Side-chain changes in a minibinder against a Bdellovibrio ferric uptake regulator-like protein

The target was a ferric uptake regulator-like protein from Bdellovibrio.

Target sequence: MTKCSHDRKNIDIDSLNERVRKAGMKLTQQRSQLLKILLHHPEPISADEIFKKIDDKSDGMDLVTIYRILKKFEEGGLVSRLEFGDGVARFELTLESGHHHHHVICRHCQRVEPLHICDLDQHIKMVEAMGYKQVAHRLDFFGVCSRCQ

Starting binder sequence: QPSERELEMRYLRGKIALFEVLDALMRAPRGGGPVPDDDDELTAEALRASYEREAEEARARLAELRQ

Predicted structure:
């Protein structure tokens, strides 16, 4: 079995609720609503896009509130903030396995798709064998998607 | 093709743009400012300060890359 199979597990709402509680946060209605949007959106999403997906804006979920919740979730390890070169911050749920999502970005339309890469653990172990600790890496691809060809 | 330097510069400009968007949102007339949040949420001031610090760091790194 390859290490990519560990990244196949879907994050579900029960595991998210447990992570919120373990981080010492209340599961408020606003926080729950934002988590559900992130859970059901397969690509990294901006705060403006989250705002547009809110069904009832009378809940007091303006853009500043969305940024507050996203920052709290980022500090608690539930959400990762991403930049892909177009000046728009995007957010996605963080994997429990400790693996980071990698991405492919279209140079023409800025479409972003998740990319699962299995083989980096071996390369990380090689760097650790050289004596490095706390190894981090960044791997995003840029190309032209099928729609822009 | 973008170089790694150009990609890093785009990333850093994105952090600056994020702060500028948030700063503008918080300064816009809204009849009393941002809507209050629950319990242990960051204050609006703390949120702004956090993004401002990131923007200041990004500006410094951009200056280094332009040498």
């Amino acid at each position: 079995m390859t290490k990519c199979s560990h990244d196949r597990k879907n994050i579900d709402i029960d595991s998210l609720n447990e992570r919120v509680r373990k981080a010492g946060m209340k599961l408020t209605q606003q926080r729950s609503q934002l988590l559900k949007i992130l859970l059901h959106h397969p690509e990294p999403i901006s705060a403006d896009e989250i705002f547009k997906k809110i069904d009832d804006k009378s809940d007091g979920m303006d853009l500043v509130t969305i940024y507050r919740i996203l920052k709290k979730f980022e500090e608690g390890g539930l959400v990762s903030r991403l930049e892909f070169g177009d000046g728009v911050a995007r957010f996605e749920l963080t994997l429990e396995s400790g693996h980071h999502h990698h991405h492919v970005i279209c140079r023409h339309c800025q479409r972003v798709e998740p990319l699962h890469i299995c083989d980096l653990d071996q390369h990380i172990k090689m760097v650790e064998a050289m004596g490095y600790k706390q190894v981090a890496h960044r791997l995003d691809f840029f190309g032209v998607c099928s729609r822009c060809q | 093709q973008p170089s790694e330097r150009e990609l890093e510069m785009r990333y850093l400009r994105g952090k600056i743009a994020l702060f500028e968007v948030l700063d503008a949102l918080m300064r816009a007339p809204r009849g009393g400012g941002p809507v209050p949040d629950d319990d242990d949420e960051l204050t609006a001031e703390a949120l702004r300060a956090s993004y401002e610090r990131e923007a200041e760091e990004a500006r410094a790194r951009l200056a280094e890359l332009r040498q």

Nothing here rests on measurement; every structure and outcome is a computed prediction.

The first mutant carried L47V in the binder's second helix, where L47 lay against the target's Y67, R68 and K71. Following this change, the complex showed essentially unchanged predicted binding, and the starting sequence remained the working design. V47 still reached R68 and K71 but not Y67, while the binder's D40 met target K72. Leucine's extra reach seemed dispensable.

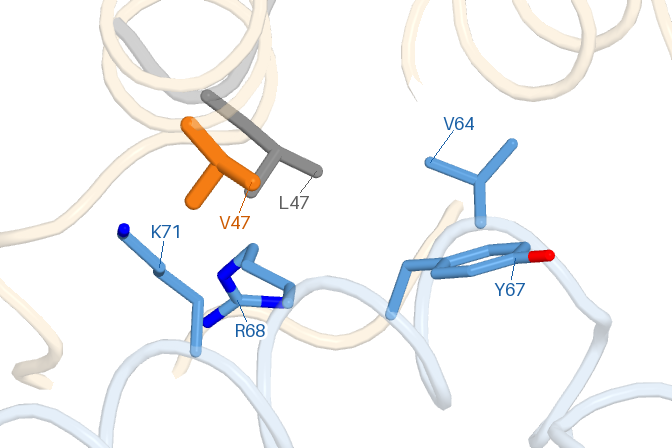
L47V beside target V64, Y67, R68 and K71, with the old side chain gray, the new one orange and target residues blue. Dashes in these pictures mark polar contacts in a single prediction; the discussion ignores those that don't recur across predictions.

R30K changed a binder loop arginine that formed a salt bridge with target D62. Carrying it, the modelled complex appeared about as stable as the working design, so R30 stayed. K30 only grazed D62, and the binder's Q1 lost a hydrogen bond to target R107, suggesting that neither interaction was decisive.

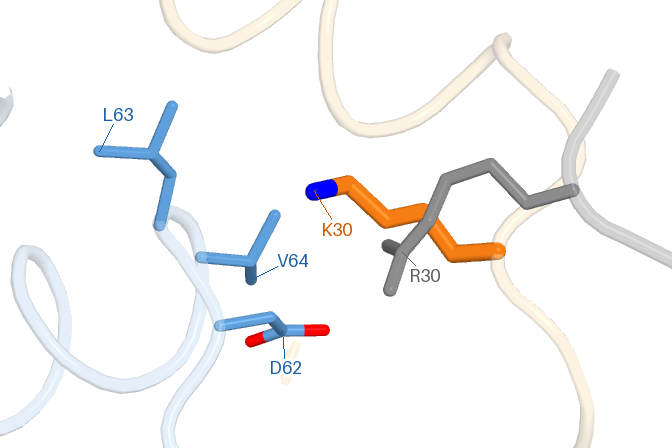
R30K with target D62, L63 and V64.

The next mutant combined L22V and D38T. In the first helix, L22 rested on target Y67, while D38 in the loop had no lasting contact with the target. The predicted effect was stronger binding, and this became the working design. V22 still met Y67, and T38 lay against target K26. The binder's D40 gained hydrogen bonds to the K26 backbone and, through its own backbone, to target K72, while Q1 lost its bond to target R107. This mutant alone could not divide the credit between the changes.

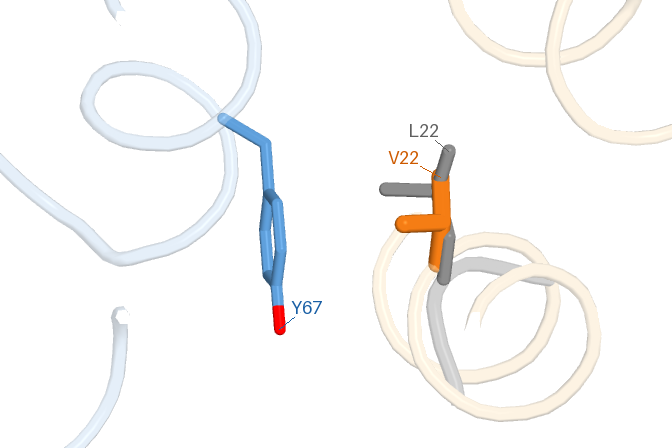
L22V with target Y67.

L7M and Y51R came together. L7, in the first helix, had no steady partner at this stage, and Y51, in the second, leaned on target K71. Following these changes, predicted binding was severely impaired, and both were dropped. The binder could no longer be placed reliably on the target. An arginine near the target's K71 and R81 may have been repelled, although a contribution from M7 could not be excluded.

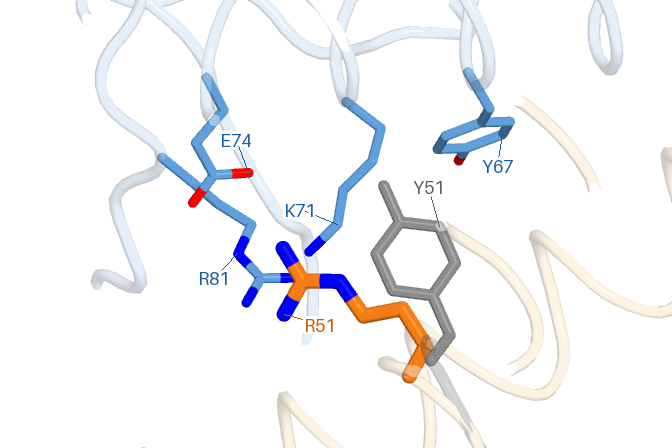
Y51R laid onto the earlier design's pose, with target Y67, K71, E74 and R81.

V22L put leucine back where the binder's valine touched target Y67. The modelled complex appeared less stable than the working design, so V22 was kept. L22 also touched Y67, and Q1 regained its hydrogen bond to target R107, so the contacts did not explain the loss. The single change did isolate a preference for valine, perhaps because it fitted more easily beside the ring.

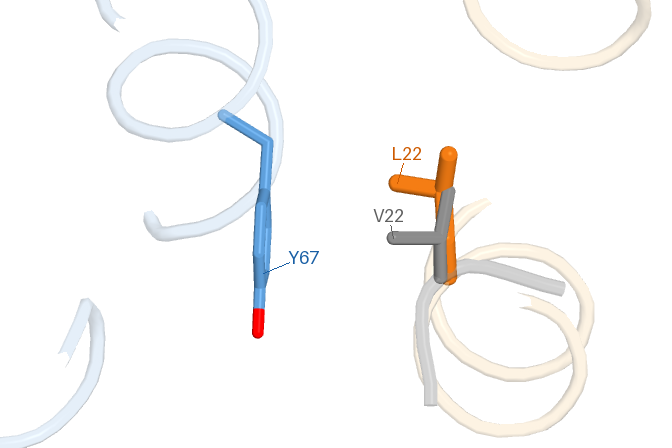
V22L with target Y67.

D40W replaced a loop aspartate that formed a salt bridge with target R31 and hydrogen bonds with target K26 and K72. The computed effect was much weaker binding, and D40 stayed. No dependable arrangement of the complex emerged. Tryptophan removed a negative charge and added a bulky ring among basic target residues, and either could have been responsible.

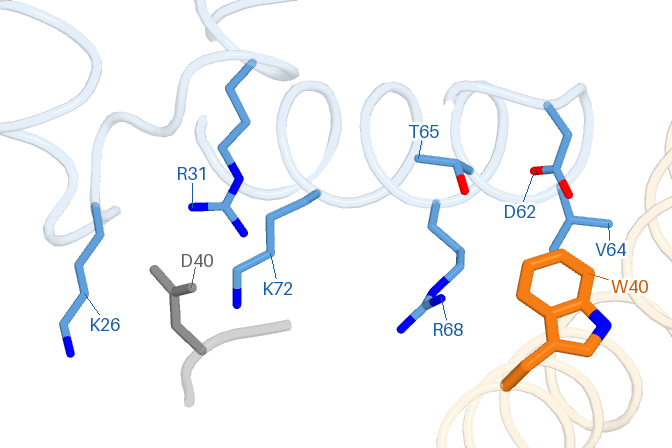
D40W laid onto the earlier design's pose, with target K26, R31, D62, V64, T65, R68 and K72.

R10P was paired with E41K. R10, in the first helix, brushed target G85, and E41, in the loop, formed a salt bridge with target R31. Following these changes, the complex showed greatly impaired predicted binding, and neither was kept. The binder's position became uncertain. Proline lacks the backbone amide hydrogen that a helix uses, and lysine would be expected to repel R31, so both changes were plausible causes.

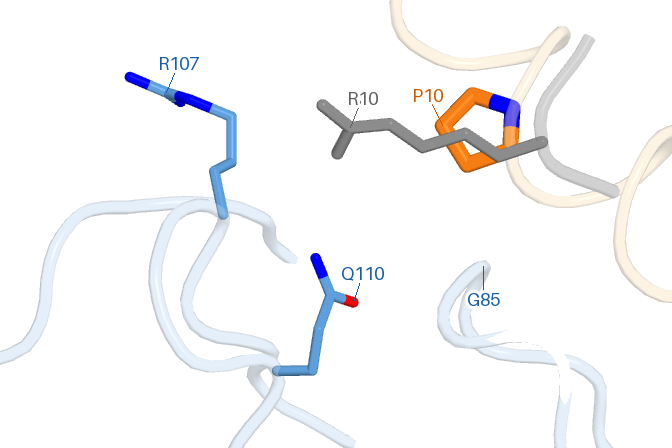
R10P with target G85, R107 and Q110.

Y51N changed only the second-helix tyrosine that lay against target K71. Carrying it, the modelled complex appeared far less stable than the working design, and Y51 stayed. There was no trustworthy structure from which to read new contacts. Asparagine is small and neutral, so charge repulsion could not account for this result. Loss of the aromatic ring was an explanation consistent with both mutants at this position.

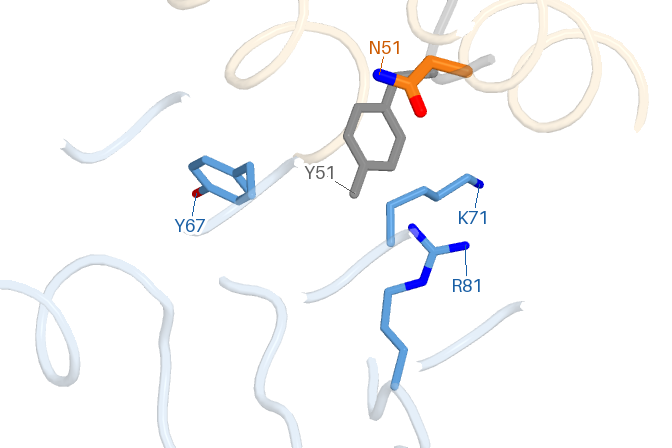
Y51N with target Y67, K71 and R81.

V21R replaced a first-helix valine that touched target Y67. The expected effect was stronger binding, and R21 entered the working design. It formed a salt bridge with target D48, while the binder's D39 lost one with target K26. The long, charged side chain probably helped by reaching polar partners unavailable to valine.

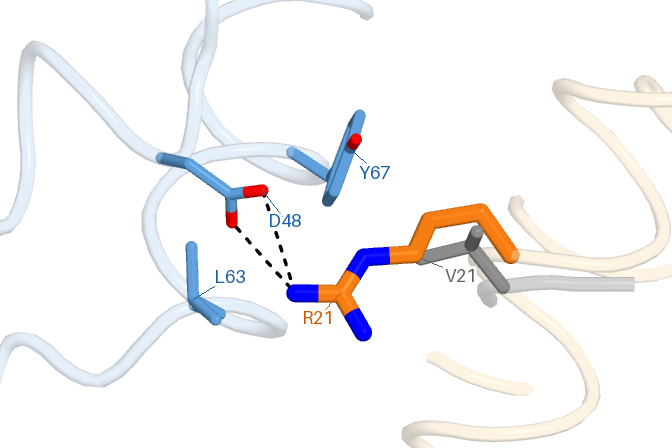
V21R with target D48, L63 and Y67.

Y11I came with D37L. Y11, in the first helix, rested against target E83, and D37, in the loop, had no regular target partner. Following these changes, predicted binding was about the same, and the working design stood. I11 kept the E83 contact, and L37 only skimmed target R68. Position 11 apparently did not need an aromatic ring.

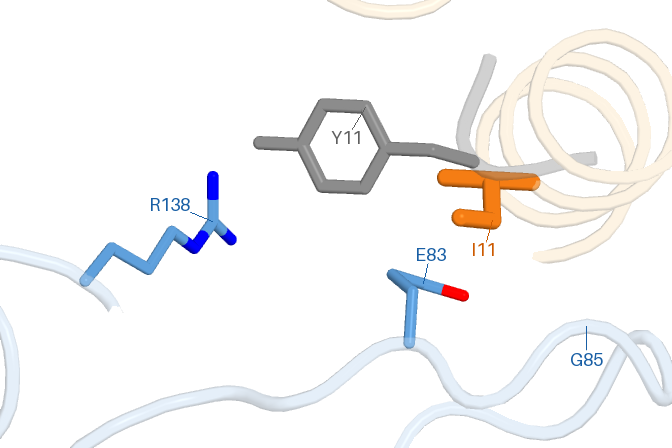
Y11I with target E83, G85 and R138.

G14N and D37Q altered a first-helix glycine that lightly touched target G87 and the same unengaged loop aspartate. With both, the modelled complex appeared far less stable than the working design, and they were discarded. Yet contacts were gained: N14 hydrogen-bonded to the backbone of target G85 and met D86 and G87, while Q37 hydrogen-bonded to target T28 and met Q30. Elsewhere, the binder's L7 moved from target F142 to R107, and Y11 lost target E83. A side chain at position 14 may have crowded the target loop, but this was not isolated. New contacts alone were a poor guide to the outcome.

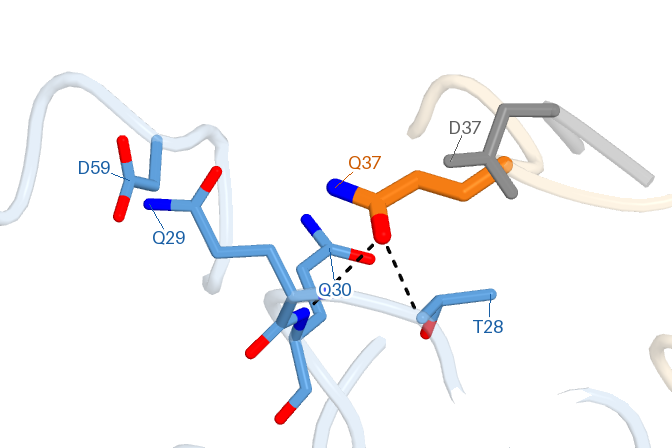
D37Q with target T28, Q29, Q30 and D59.

T38A was combined with L47V. In the loop, T38 touched target K26, and in the second helix, L47 touched target Y67, R68 and K71. The predicted effect was stronger binding, and both changes joined the working design. A38 made no lasting contact, and V47 retained only R68 and K71. Along the binder's first helix, L25 gained target V64, M26 gained target Y67, L7 lost target F142, and R21 exchanged its salt bridge for a hydrogen bond to the backbone of target G87. The smaller side chains may have let this helix settle differently. Because L47V had been neutral earlier, the gain probably involved T38A or the changes adopted in between.

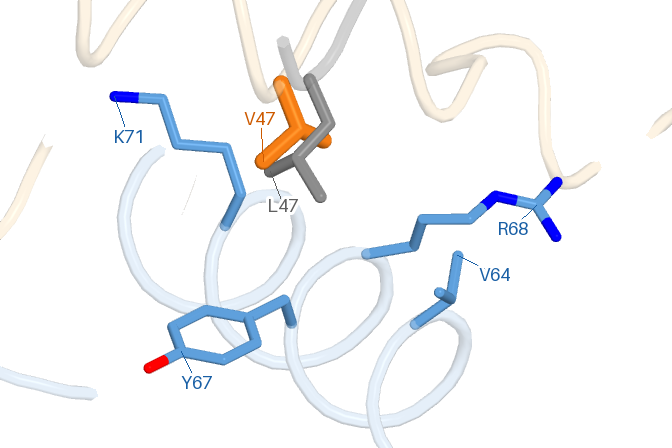
L47V with target V64, Y67, R68 and K71.

E41D shortened a loop glutamate that by then had no steady target contact. Following the change, the complex showed much the same predicted binding, and E41 stayed. D41 formed salt bridges with target R31 and R68, while the binder's A38 and D40 met target K26 and K72, respectively. The cost of stripping water from the charged groups may have offset their attraction.

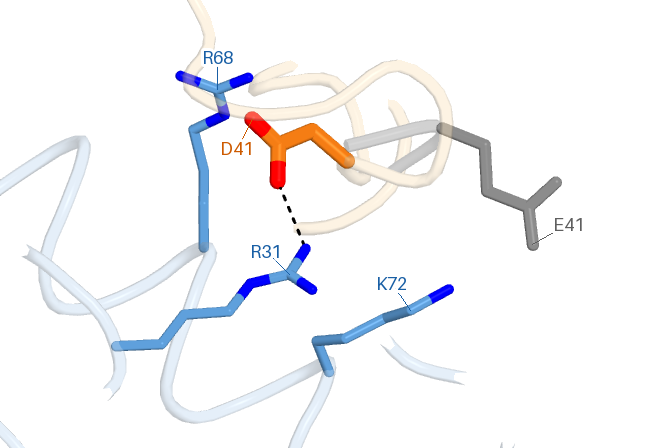
E41D with target R31, R68 and K72.

K15N accompanied L42E. K15, in the first helix, formed a salt bridge with target E83. L42, in the loop, lay against target K71 and K72 and hydrogen-bonded through its backbone to target R68. Carrying both changes, the modelled complex appeared much less stable than the working design, and neither was adopted. The binder shifted, leaving N15 in faint contact with target R81 and E42 without a steady partner. Leucine may have suited the hydrocarbon stems of the target lysines better than glutamate did, but the lost K15 salt bridge could also have mattered.

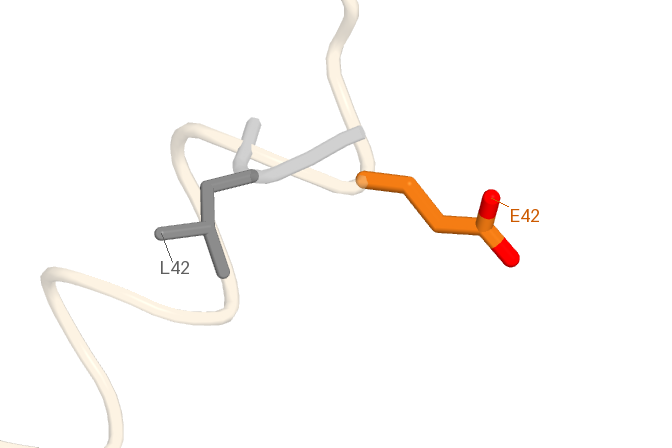
L42E with the old binder laid onto the new pose and no target residue near enough to draw.

P2K and G14L changed a proline in the binder's opening loop, which rested on target R107, and the helical glycine that grazed target G85 and G87. The computed effect was far weaker binding, and both were dropped. K2 had no lasting contact, L14 pressed against target D86, and the binder shifted, with Y11 and L18 losing target E83 and R21 losing its bond to G87. Both mutants that replaced G14 fared badly, suggesting limited room there, though each carried a second change.

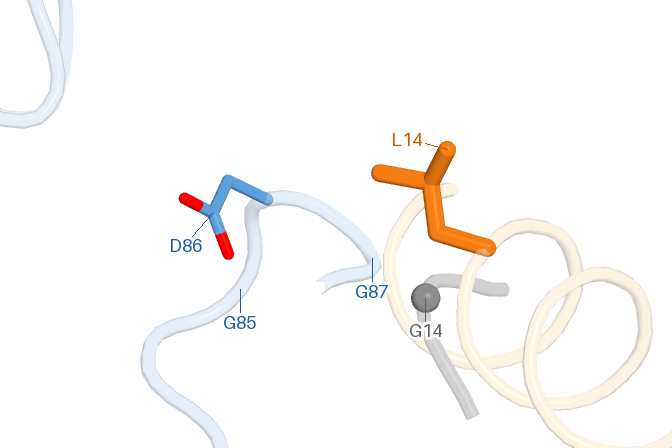
G14L with target G85, D86 and G87.

D40E lengthened the loop aspartate that paired with target R31. Following this change, predicted binding was roughly unchanged, and D40 was retained. E40 had no steady target contact, the binder's L42 lost target K72, and L7 regained target F142. The salt bridge thus seemed dispensable in this design, and the earlier result with tryptophan more likely reflected bulk or loss of negative charge.

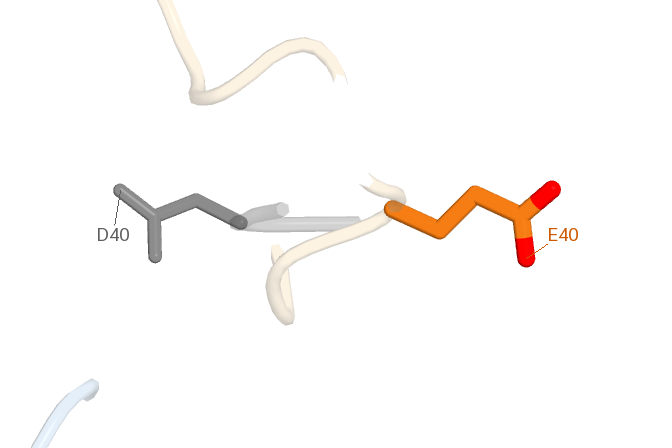
D40E with the old binder laid onto the new pose and no target residue near enough to draw.

The best design overall was the mutant that introduced T38A and L47V together. It differed from the start by V21R, L22V, D38A and L47V, and was predicted to bind far better, with a confidently modelled interface.

Final binder sequence: QPSERELEMRYLRGKIALFERVDALMRAPRGGGPVPDADDELTAEAVRASYEREAEEARARLAELRQ

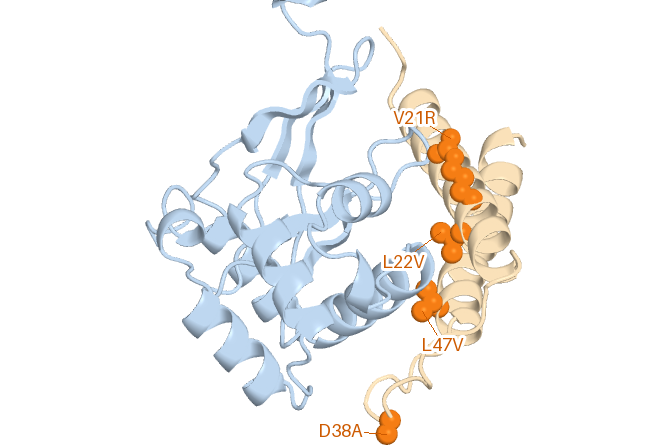
The whole final complex, with the target pale blue, the binder pale orange and side chains that differ from the start as orange spheres.

The predictions favored a binder whose first helix presented nonpolar V22, L25 and M26 to the target patch of L63, V64 and Y67, with valine preferred to leucine at 22. The same helix met the target loop from E83 to A89 through Y11, K15, L18 and R21. Arginine was preferred to valine at 21, isoleucine was tolerated at 11, and glycine appeared safest at 14. In the second helix, the favored design kept aromatic Y51 against target Y67 and R81, a modest nonpolar residue at 47, and polar S50 and E54 facing target K71 and R81, respectively. In the binder's loop, it had a small residue at 38, leucine at 42 and acidic residues at 40 and 41, where either length served.

The predictions argued most directly against tryptophan at binder position 40 and asparagine at 51. Less certainly, because the changes came in pairs, they argued against proline at 10, larger residues at 14, positive charge at 41 or 51, and giving up K15 and L42 together.